# Designing a minibinder for a Dyella cupin

The target is a cupin domain-containing protein from Dyella.

Target sequence: MRTTLLLTALLMLAAVGPAKATQDDTLLTAALTQAPGRALEALQVSYAPGEASKPHSHDRDAYVYVLNGEVRSQVEGQALRVYAAGENWFEPAGARHLVSANASNTVPATILVVFVGKPRASHK

Starting binder sequence: SQEEPSEEYLAFMREIPEALQEEFRRYRAQGKKKSSELVEALLEAVNRFFEKNRERFRRILAQ

Here is the predicted structure of the unmutated complex.
Amino acid sequence: MRTTLLLTALLMLAAVGPAKATQDDTLLTAALTQAPGRALEALQVSYAPGEASKPHSHDRDAYVYVLNGEVRSQVEGQALRVYAAGENWFEPAGARHLVSANASNTVPATILVVFVGKPRASHK
Amino acid sequence: SQEEPSEEYLAFMREIPEALQEEFRRYRAQGKKKSSELVEALLEAVNRFFEKNRERFRRILAQ
């Protein structure tokens, strides 16, 4: 789970968008003992000031909690909101995440993203 | 690649967010704790949710 050097290299190689890319750190991957074939995967996602992710979707339900800072978020079918540290939201599988951005141009933000569902063949 | 999930499966999985709210509240109330402690609490809560609903989930999957 301590992959700082490797993540730095990956960010350098994945210079498709702006230089301000999110940093994802895997915290846990665990099989769900009471739901065979399904797992919980937890990531910490870091946003530099002013940083945004492109619109995206994922094939697993995601439960998001703001650890630090403020994040502007809109999942399709839900209102656009700014979430502060301590707040959370749910992203249904298959829904498009239309907005995912640090709400501050001066303060970094971090979120916990927890996926529940059938694991992918490779991590995102 | 996964098959498109049934409407009943999706409705079942959408009950999990409510089951997790107590863990989020507890973590928030305890002040500065490592995020790994929240993750472990969420894992336990998700496992309890599936354990409590085992027969219902099995029926949904059998469809």
């Amino acid at each position: 789970m301590r992959t700082t050097l490797l993540l730095t290299a990956l960010l350098m190689l994945a210079a498709v968008g702006p230089a301000k890319a999110t940093q994802d750190d895997t915290l846990l991957t665990a099989a769900l003992t009471q739901a065979p074939g399904r797992a919980l995967e937890a990531l910490q996602v870091s946003y530099a000031p002013g940083e945004a992710s492109k619109p995206h979707s994922h094939d697993r339900d995601a439960y998001v909690y703001v650890l630090n800072g403020e994040v502007r978020s809109q999942v399709e079918g839900q209102a656009l909101r700014v979430y502060a540290a301590g707040e959370n939201w749910f992203e249904p599988a298959g829904a498009r995440h239309l907005v995912s951005a640090n709400a501050s141009n001066t303060v970094p933000a971090t979120i916990l993203v927890v996926f529940v569902g059938k694991p992918r063949a490779s991590h995102k | 690649s996964q098959e498109e999930p049934s409407e009943e499966y999706l409705a079942f999985m959408r009950e999990i967010p409510e089951a997790l709210q107590e863990e989020f509240r507890r973590y928030r109330a305890q002040g500065k704790k490592k995020s790994s402690e929240l993750v472990e609490a969420l894992l336990e809560a998700v496992n309890r949710f599936f354990e409590k609903n085992r027969e219902r989930f099995r029926r949904i999957l059998a469809q």

All structures and binding outcomes described here are computed predictions, and none has been measured.

## The faces of the two helices

Problem: Is the binder mutant p.Ser35Pro predicted to be worse at binding the target than the starting design?

Solution: No, it is better. At the start of helix 2, proline keeps serine's contact with target Leu67 but gives up a hydrogen bond to target Gln44. Binder Arg28 also loses its bond to the target's Gly86 backbone. These losses do not explain the gain, though proline may steady the helix's first turn. This mutant becomes the reference, the best design so far, on which further mutations are made.

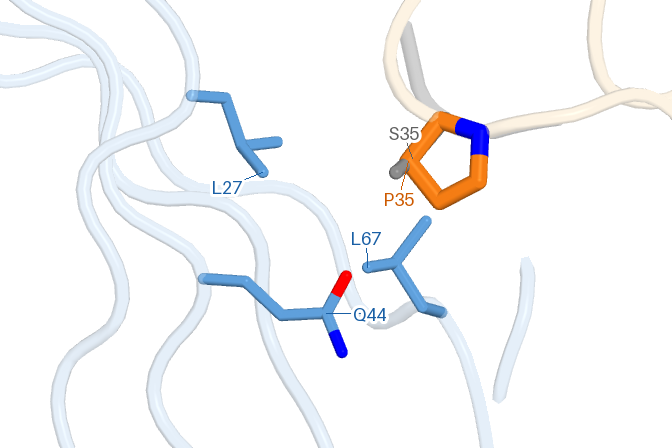
p.Ser35Pro, with the old side chain gray, the new one orange, and target Leu27, Gln44 and Leu67 blue. Here and below, any dashes link polar atoms that lie close in one sampled model; the description keeps to bonds found in a majority of the models.

Problem: In the model, does p.Pro17Gly with p.Glu51Arg tighten or loosen the complex?

Solution: It tightens the complex. In helix 1, Pro17 rests against target Tyr63 and Phe90, whereas glycine only grazes Tyr63. Binder Met13 now meets that phenylalanine and hydrogen-bonds to the tyrosine through its backbone, perhaps because glycine makes room. Binder position 51 touches target Gln34 either way. Neither mutation can be credited alone, and both enter the reference.

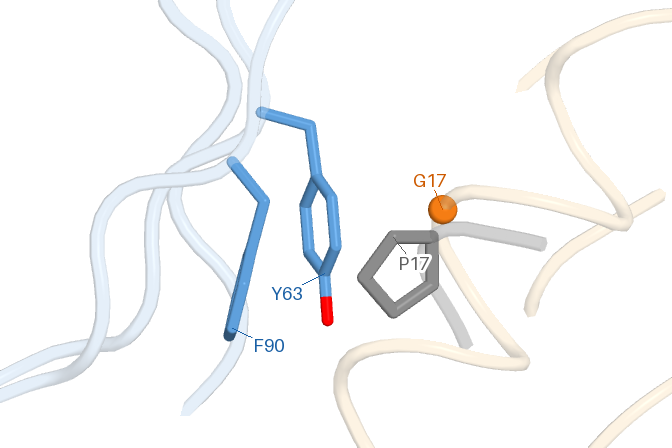
p.Pro17Gly beside target Tyr63 and Phe90.

Problem: Characterise the predicted binding outcome of p.Asn47His.

Solution: Greatly impaired binding. Asn47, in helix 2, lies against target Leu32 and Gln34 and hydrogen-bonds to the backbone of target Thr33 and Gln34. Histidine retains only the leucine contact. Its ring probably cannot match the bonding geometry of the smaller amide.

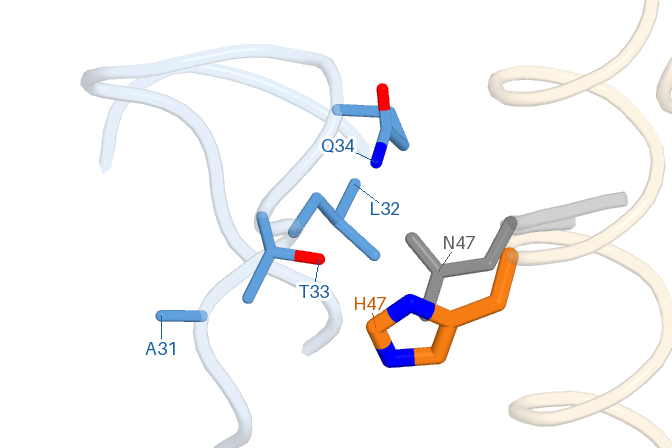
p.Asn47His beside target Leu32, Thr33 and Gln34.

Problem: Is the mutant with p.Ile16Leu and p.Phe24Tyr expected to bind worse than the reference?

Solution: No, it is about equivalent. In helix 1, Leu16 preserves the contact with target Tyr63. Binder Tyr24 stays against target Tyr65, trades target Asn88 for Leu67 and Gly86, and hydrogen-bonds to the backbone of target Val66 and Gly86. The new bonds may merely repay the cost of taking a hydroxyl out of water. The pair is not kept.

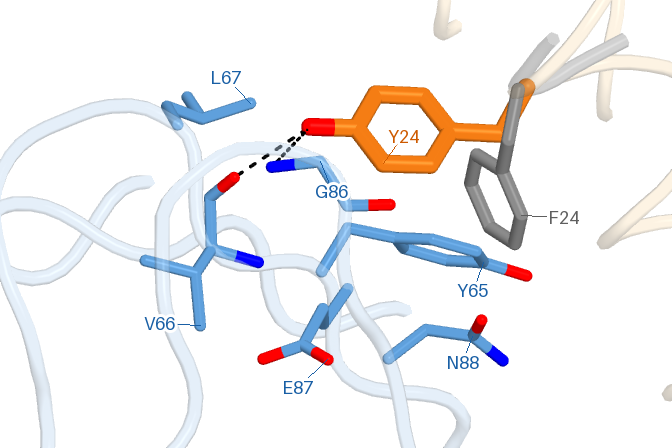
p.Phe24Tyr among target Tyr65, Val66, Leu67, Gly86 and Asn88.

Problem: Does p.Arg51Val with p.Phe57Glu tighten or loosen the modelled complex?

Solution: It loosens the complex. Late in helix 2, Val51 still touches target Gln34, while Glu57 replaces aromatic packing against target Arg38 with a salt bridge. A charge pair that competes with water may be worth less than the ring it replaces, although the valine could also be responsible.

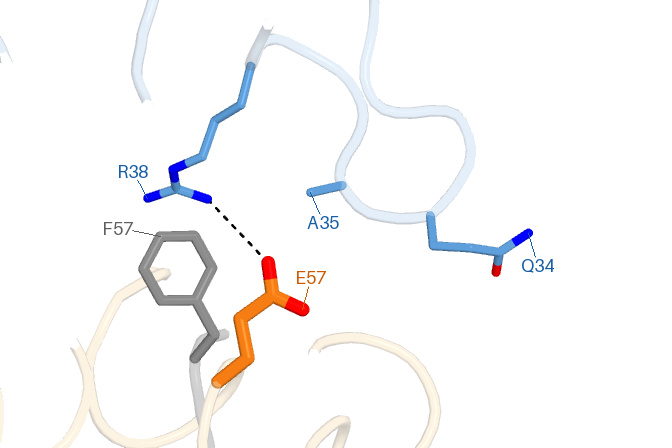
p.Phe57Glu near target Gln34, Ala35 and Arg38.

Problem: Characterise the computed effect of p.Leu38Ile with p.Leu43Ile.

Solution: Impaired binding. In helix 2, Leu38 sits against target Tyr65 and Leu112, but isoleucine only brushes the latter. Binder Ile43 retains target Leu28, Ala30 and Leu40. Since both positions stay hydrophobic, shape is the likely problem: isoleucine branches closer to the backbone and suits a helix less well.

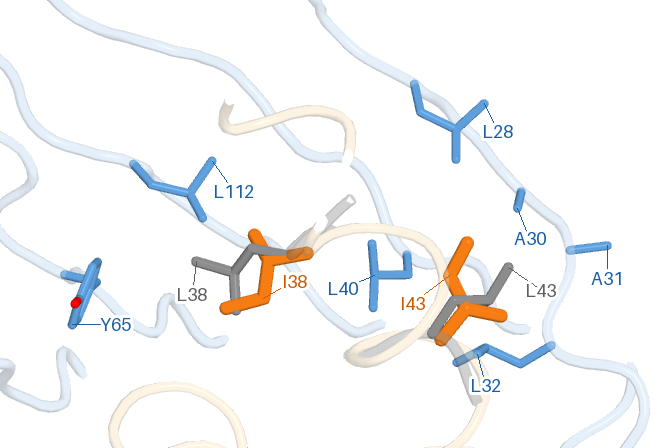
p.Leu43Ile and p.Leu38Ile with target Leu28, Ala30, Leu40, Tyr65 and Leu112.

## Helix 1 and its neighbours

Problem: Is the mutant with p.Ile16Leu and p.Lys34Thr predicted to bind worse than the reference?

Solution: No, it is better. Binder Leu16 keeps target Tyr63 and also reaches target Val116, as does binder Met13, while binder Leu10 gains target Phe90. Position 34, in the binder's loop, makes no lasting contact before or after. Broader hydrophobic packing is a plausible cause, but p.Ile16Leu brings no net gain alongside p.Phe24Tyr, so the threonine may matter too. Both mutations join the reference.

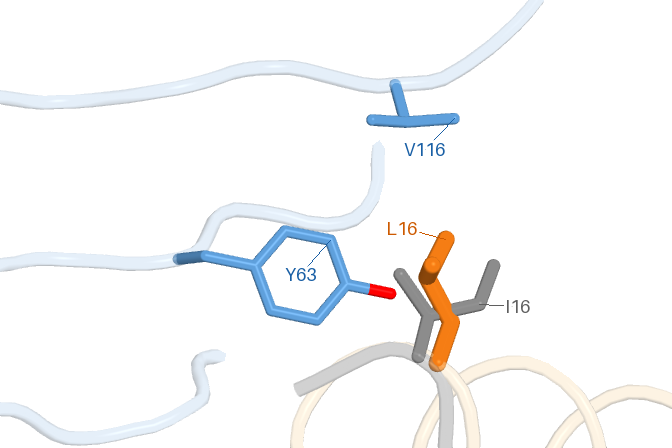
p.Ile16Leu beside target Tyr63 and Val116.

Problem: In the model, does p.Tyr27Met with p.Arg51Ala tighten or loosen the complex?

Solution: It loosens the complex. Tyr27, in helix 1, leans on target Tyr65 and Leu67, while methionine finds no stable partner. Binder Ala51 still touches target Gln34. Losing the broad aromatic face seems the likelier cause, though the mutations are not separated.

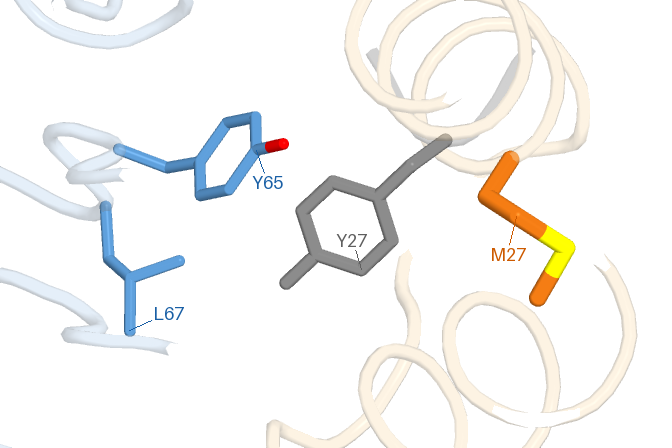
p.Tyr27Met near target Tyr65 and Leu67.

Problem: Characterise the predicted binding outcome of p.Gly17Lys.

Solution: Impaired binding. Lysine engages target Tyr63 and Phe90, where glycine hardly makes contact. However, binder Leu10 loses target Phe90 and Pro92, and binder Met13 loses target Asp61. A side chain here may hold the early turns of helix 1 away from the target, which would also fit the result with proline.

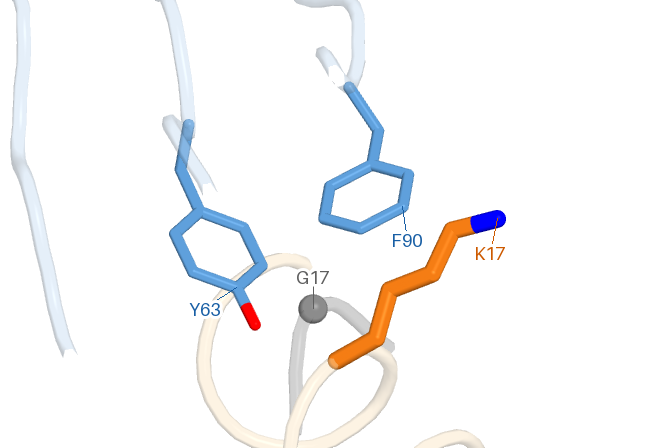
p.Gly17Lys beside target Tyr63 and Phe90.

Problem: Is the mutant with p.Arg14His and p.Leu43Ala expected to bind worse than the reference?

Solution: Yes, it is worse. In helix 1, His14 loses arginine's contact with target Phe90. In helix 2, Leu43 nestles among target Leu28, Ala30 and Leu40, but alanine only skims that hydrophobic patch. Each shorter side chain leaves surface uncovered, so either could contribute.

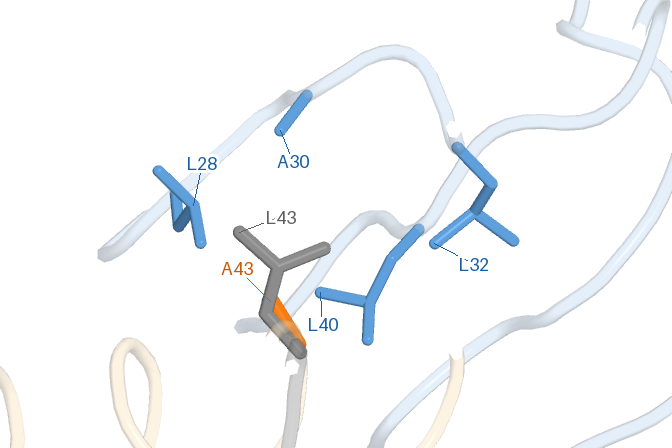
p.Leu43Ala among target Leu28, Ala30, Leu32 and Leu40.

Problem: Does p.Tyr9Asp tighten or loosen the computed complex?

Solution: It loosens the complex considerably. Tyr9, in helix 1, only grazes target Arg38 and Asp61, and aspartate holds neither. Binder Leu10 also loses target Phe90 and Pro92, and binder Met13 loses target Val116. Tyrosine's own light contacts do not explain so large an effect; it may support the binder's fold or position this end of the helix.

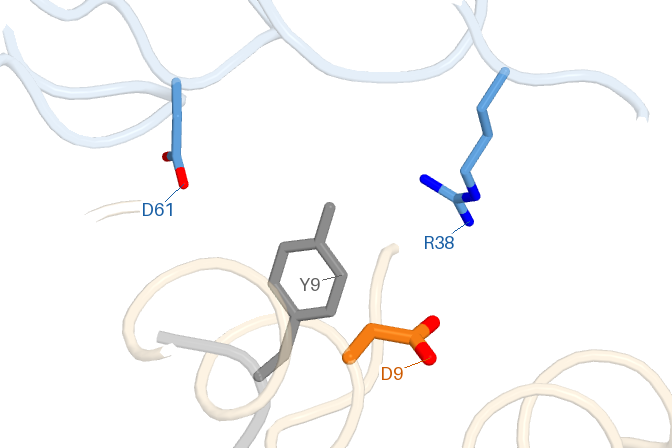
p.Tyr9Asp near target Arg38 and Asp61.

Problem: Characterise the modelled outcome of p.Leu16Gln with p.Ser36Thr.

Solution: Severely impaired binding. Binder Gln16 hydrogen-bonds to target Tyr63 but gives up leucine's packing against that ring and target Val116. Binder Leu10 and Met13 lose contacts too. Position 36, in helix 2, brushes target Leu27 as before. A polar amide in a hydrophobic patch is the probable cause, though it is not tested alone.

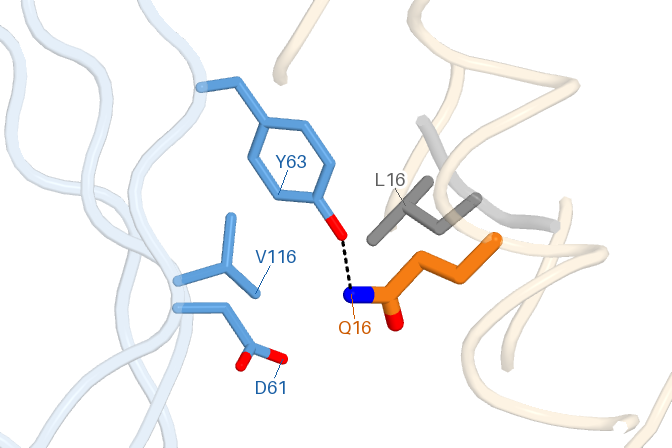
p.Leu16Gln with target Asp61, Tyr63 and Val116.

Problem: Is p.Phe24Pro predicted to bind worse than the reference?

Solution: Yes, it is worse. Binder Phe24 spans target Tyr65 and Asn88, while proline reaches only the tyrosine, and binder Tyr27 loses target Leu67. Proline lacks the backbone hydrogen needed for helical bonding, so it probably distorts helix 1 as well as covering less surface.

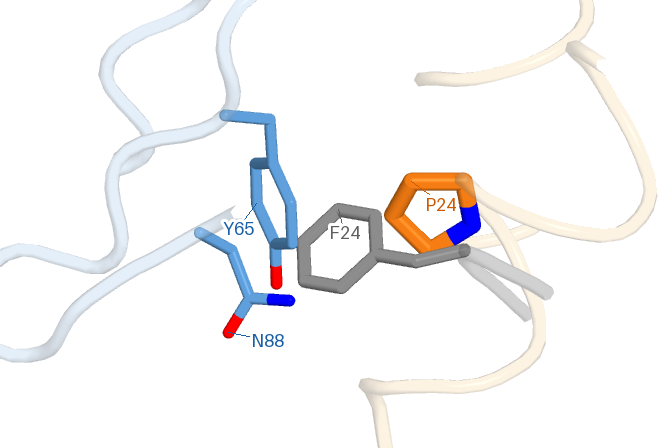
p.Phe24Pro beside target Tyr65 and Asn88.

## Helix 2 and its neighbours

Problem: In the model, does p.Leu38Gln with p.Arg51Trp tighten or loosen the complex?

Solution: It loosens the complex greatly. Binder Gln38 loses leucine's hold on target Leu112 and only brushes target Leu67, while binder Trp51 stays against target Gln34. A polar group seems ill suited to these leucines, although the bulky tryptophan may add a cost.

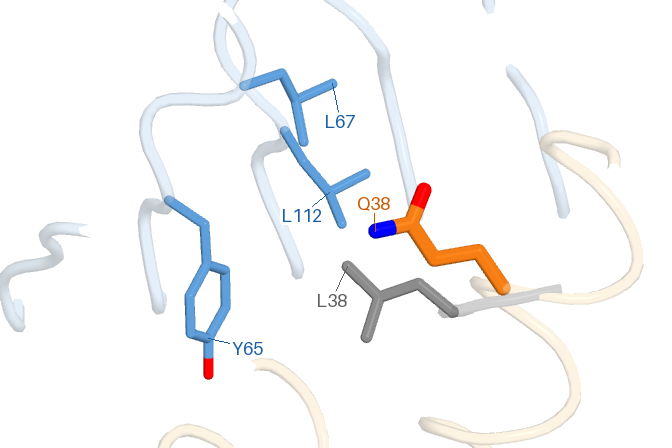
p.Leu38Gln near target Tyr65, Leu67 and Leu112.

Problem: Characterise the predicted outcome of p.Tyr9Gln with p.Asn47Ser.

Solution: Greatly impaired binding. Binder Ser47 appears too short to keep the hydrogen bonds to the target's Thr33 and Gln34 backbone, and binder Gln9 loses tyrosine's light contacts. Both positions are sensitive when mutated singly to other residues, so either could account for the drop.

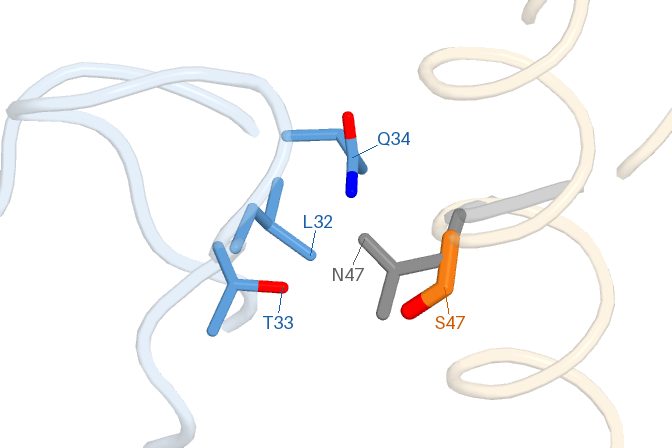
p.Asn47Ser beside target Leu32, Thr33 and Gln34.

Problem: Is p.Ser36Asn expected to bind worse than the reference?

Solution: No, it is about equivalent. Both small polar side chains merely skim target Leu27, suggesting that this site early in helix 2 contributes little. Binder Leu38 gains contact with target Tyr65 without evident benefit, and the reference stays as it is.

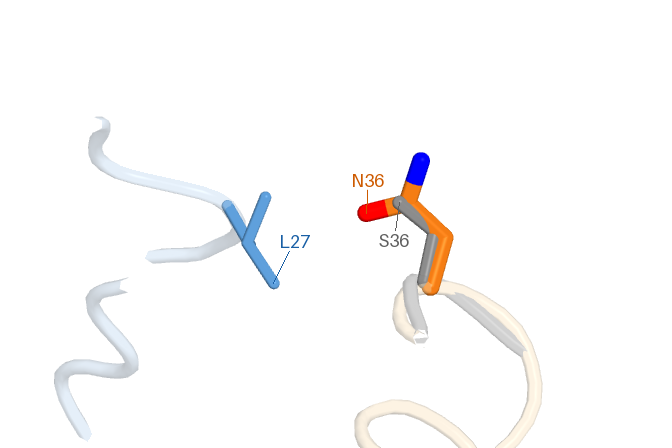
p.Ser36Asn beside target Leu27.

Problem: Does p.Arg28Ser tighten or loosen the modelled complex?

Solution: Neither; its predicted strength is essentially unchanged. Late in helix 1, arginine's contact with target Gly86 gives way to a hydrogen bond from serine to target Tyr65. The two interactions may be of similar value. The reference keeps arginine.

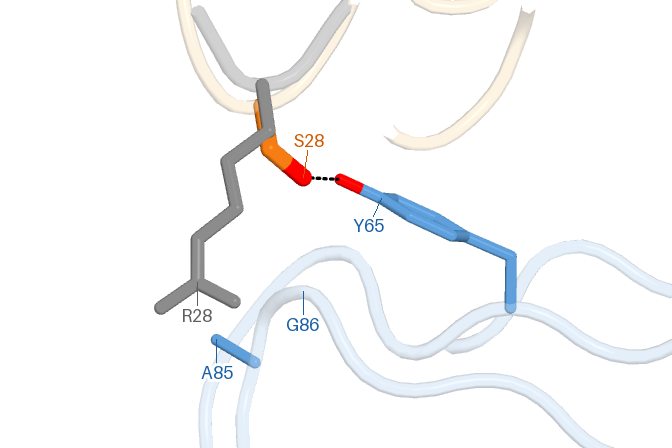
p.Arg28Ser with target Tyr65, Ala85 and Gly86.

Problem: Characterise the computed effect of p.Arg28Ile with p.Phe50His.

Solution: Severely impaired binding. Phe50, in helix 2, fits among target Leu32, Gln34, Ala35 and Val116, whereas the smaller, more polar histidine retains only Gln34. Binder Ile28 just grazes target Gly86. Because that position tolerates serine, suspicion falls on the histidine, though isoleucine is not tested alone.

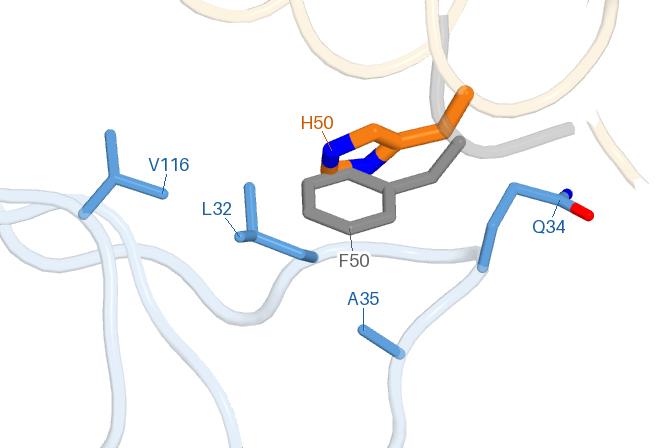
p.Phe50His among target Leu32, Gln34, Ala35 and Val116.

Problem: Is p.Leu38Glu predicted to bind worse than the reference?

Solution: Yes, it is far worse. Glutamate loses leucine's contact with target Leu112 and finds no replacement. The binder shifts on the target, and its Pro35 leaves target Leu67. Burying a charge here is probably too costly. Together with the isoleucine and glutamine mutants, this suggests a site that needs both leucine's shape and its nonpolar character.

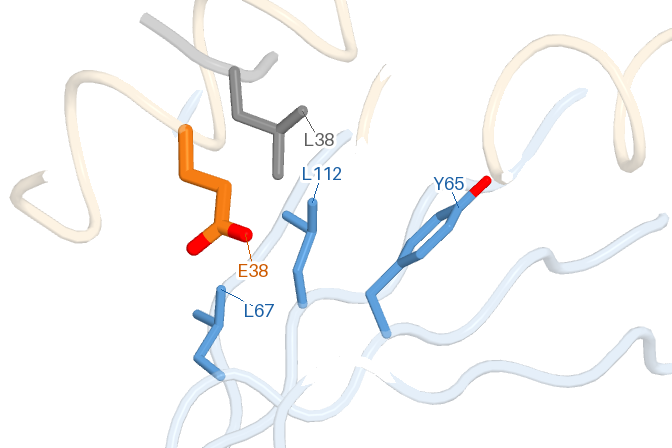
p.Leu38Glu near target Tyr65, Leu67 and Leu112.

## The whole interface

The best design carries p.Ile16Leu, p.Pro17Gly, p.Lys34Thr, p.Ser35Pro and p.Glu51Arg. It is predicted to bind far better than the starting design, and its interface is modelled with confidence.

Final binder sequence: SQEEPSEEYLAFMRELGEALQEEFRRYRAQGKKTPSELVEALLEAVNRFFRKNRERFRRILAQ

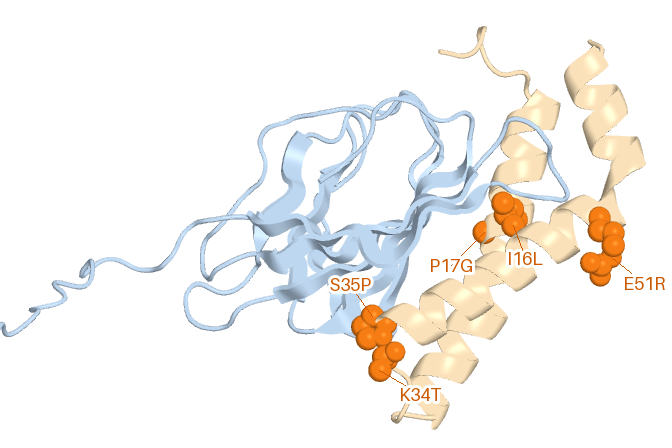
The final complex, with the target pale blue, the binder pale orange, and side chains that differ from the start as orange spheres.

The predictions favor two helices that cover the target's aromatic and aliphatic strand residues with well-fitted hydrophobic side chains. On helix 1, Leu10, Met13, Leu16 and Leu20 cover the patch around target Tyr63, Phe90 and Val116, with binder Gly17 apparently leaving room for a close approach. Aromatic rings at binder positions 24 and 27 suit the surface around target Tyr65, and binder Tyr9 matters despite its faint contacts.

On helix 2, they favor Pro35 at the start, Leu38 against target Leu112, and nonpolar Val39 and Leu43 beside target Leu28. The target loop from Leu32 to Ala35 is best served by binder Asn47, whose amide bonds to its backbone, and by the ring of binder Phe50. Binder positions 28 and 36 tolerate serine and asparagine, respectively.

The predictions argue against polar or charged residues at binder positions 16, 38 and 50, bulk at 17, proline at 24, and replacing Tyr9 or Asn47, although the evidence at 16 and 50 comes from paired mutations. A new hydrogen bond or salt bridge is not expected to help reliably when it costs hydrophobic packing.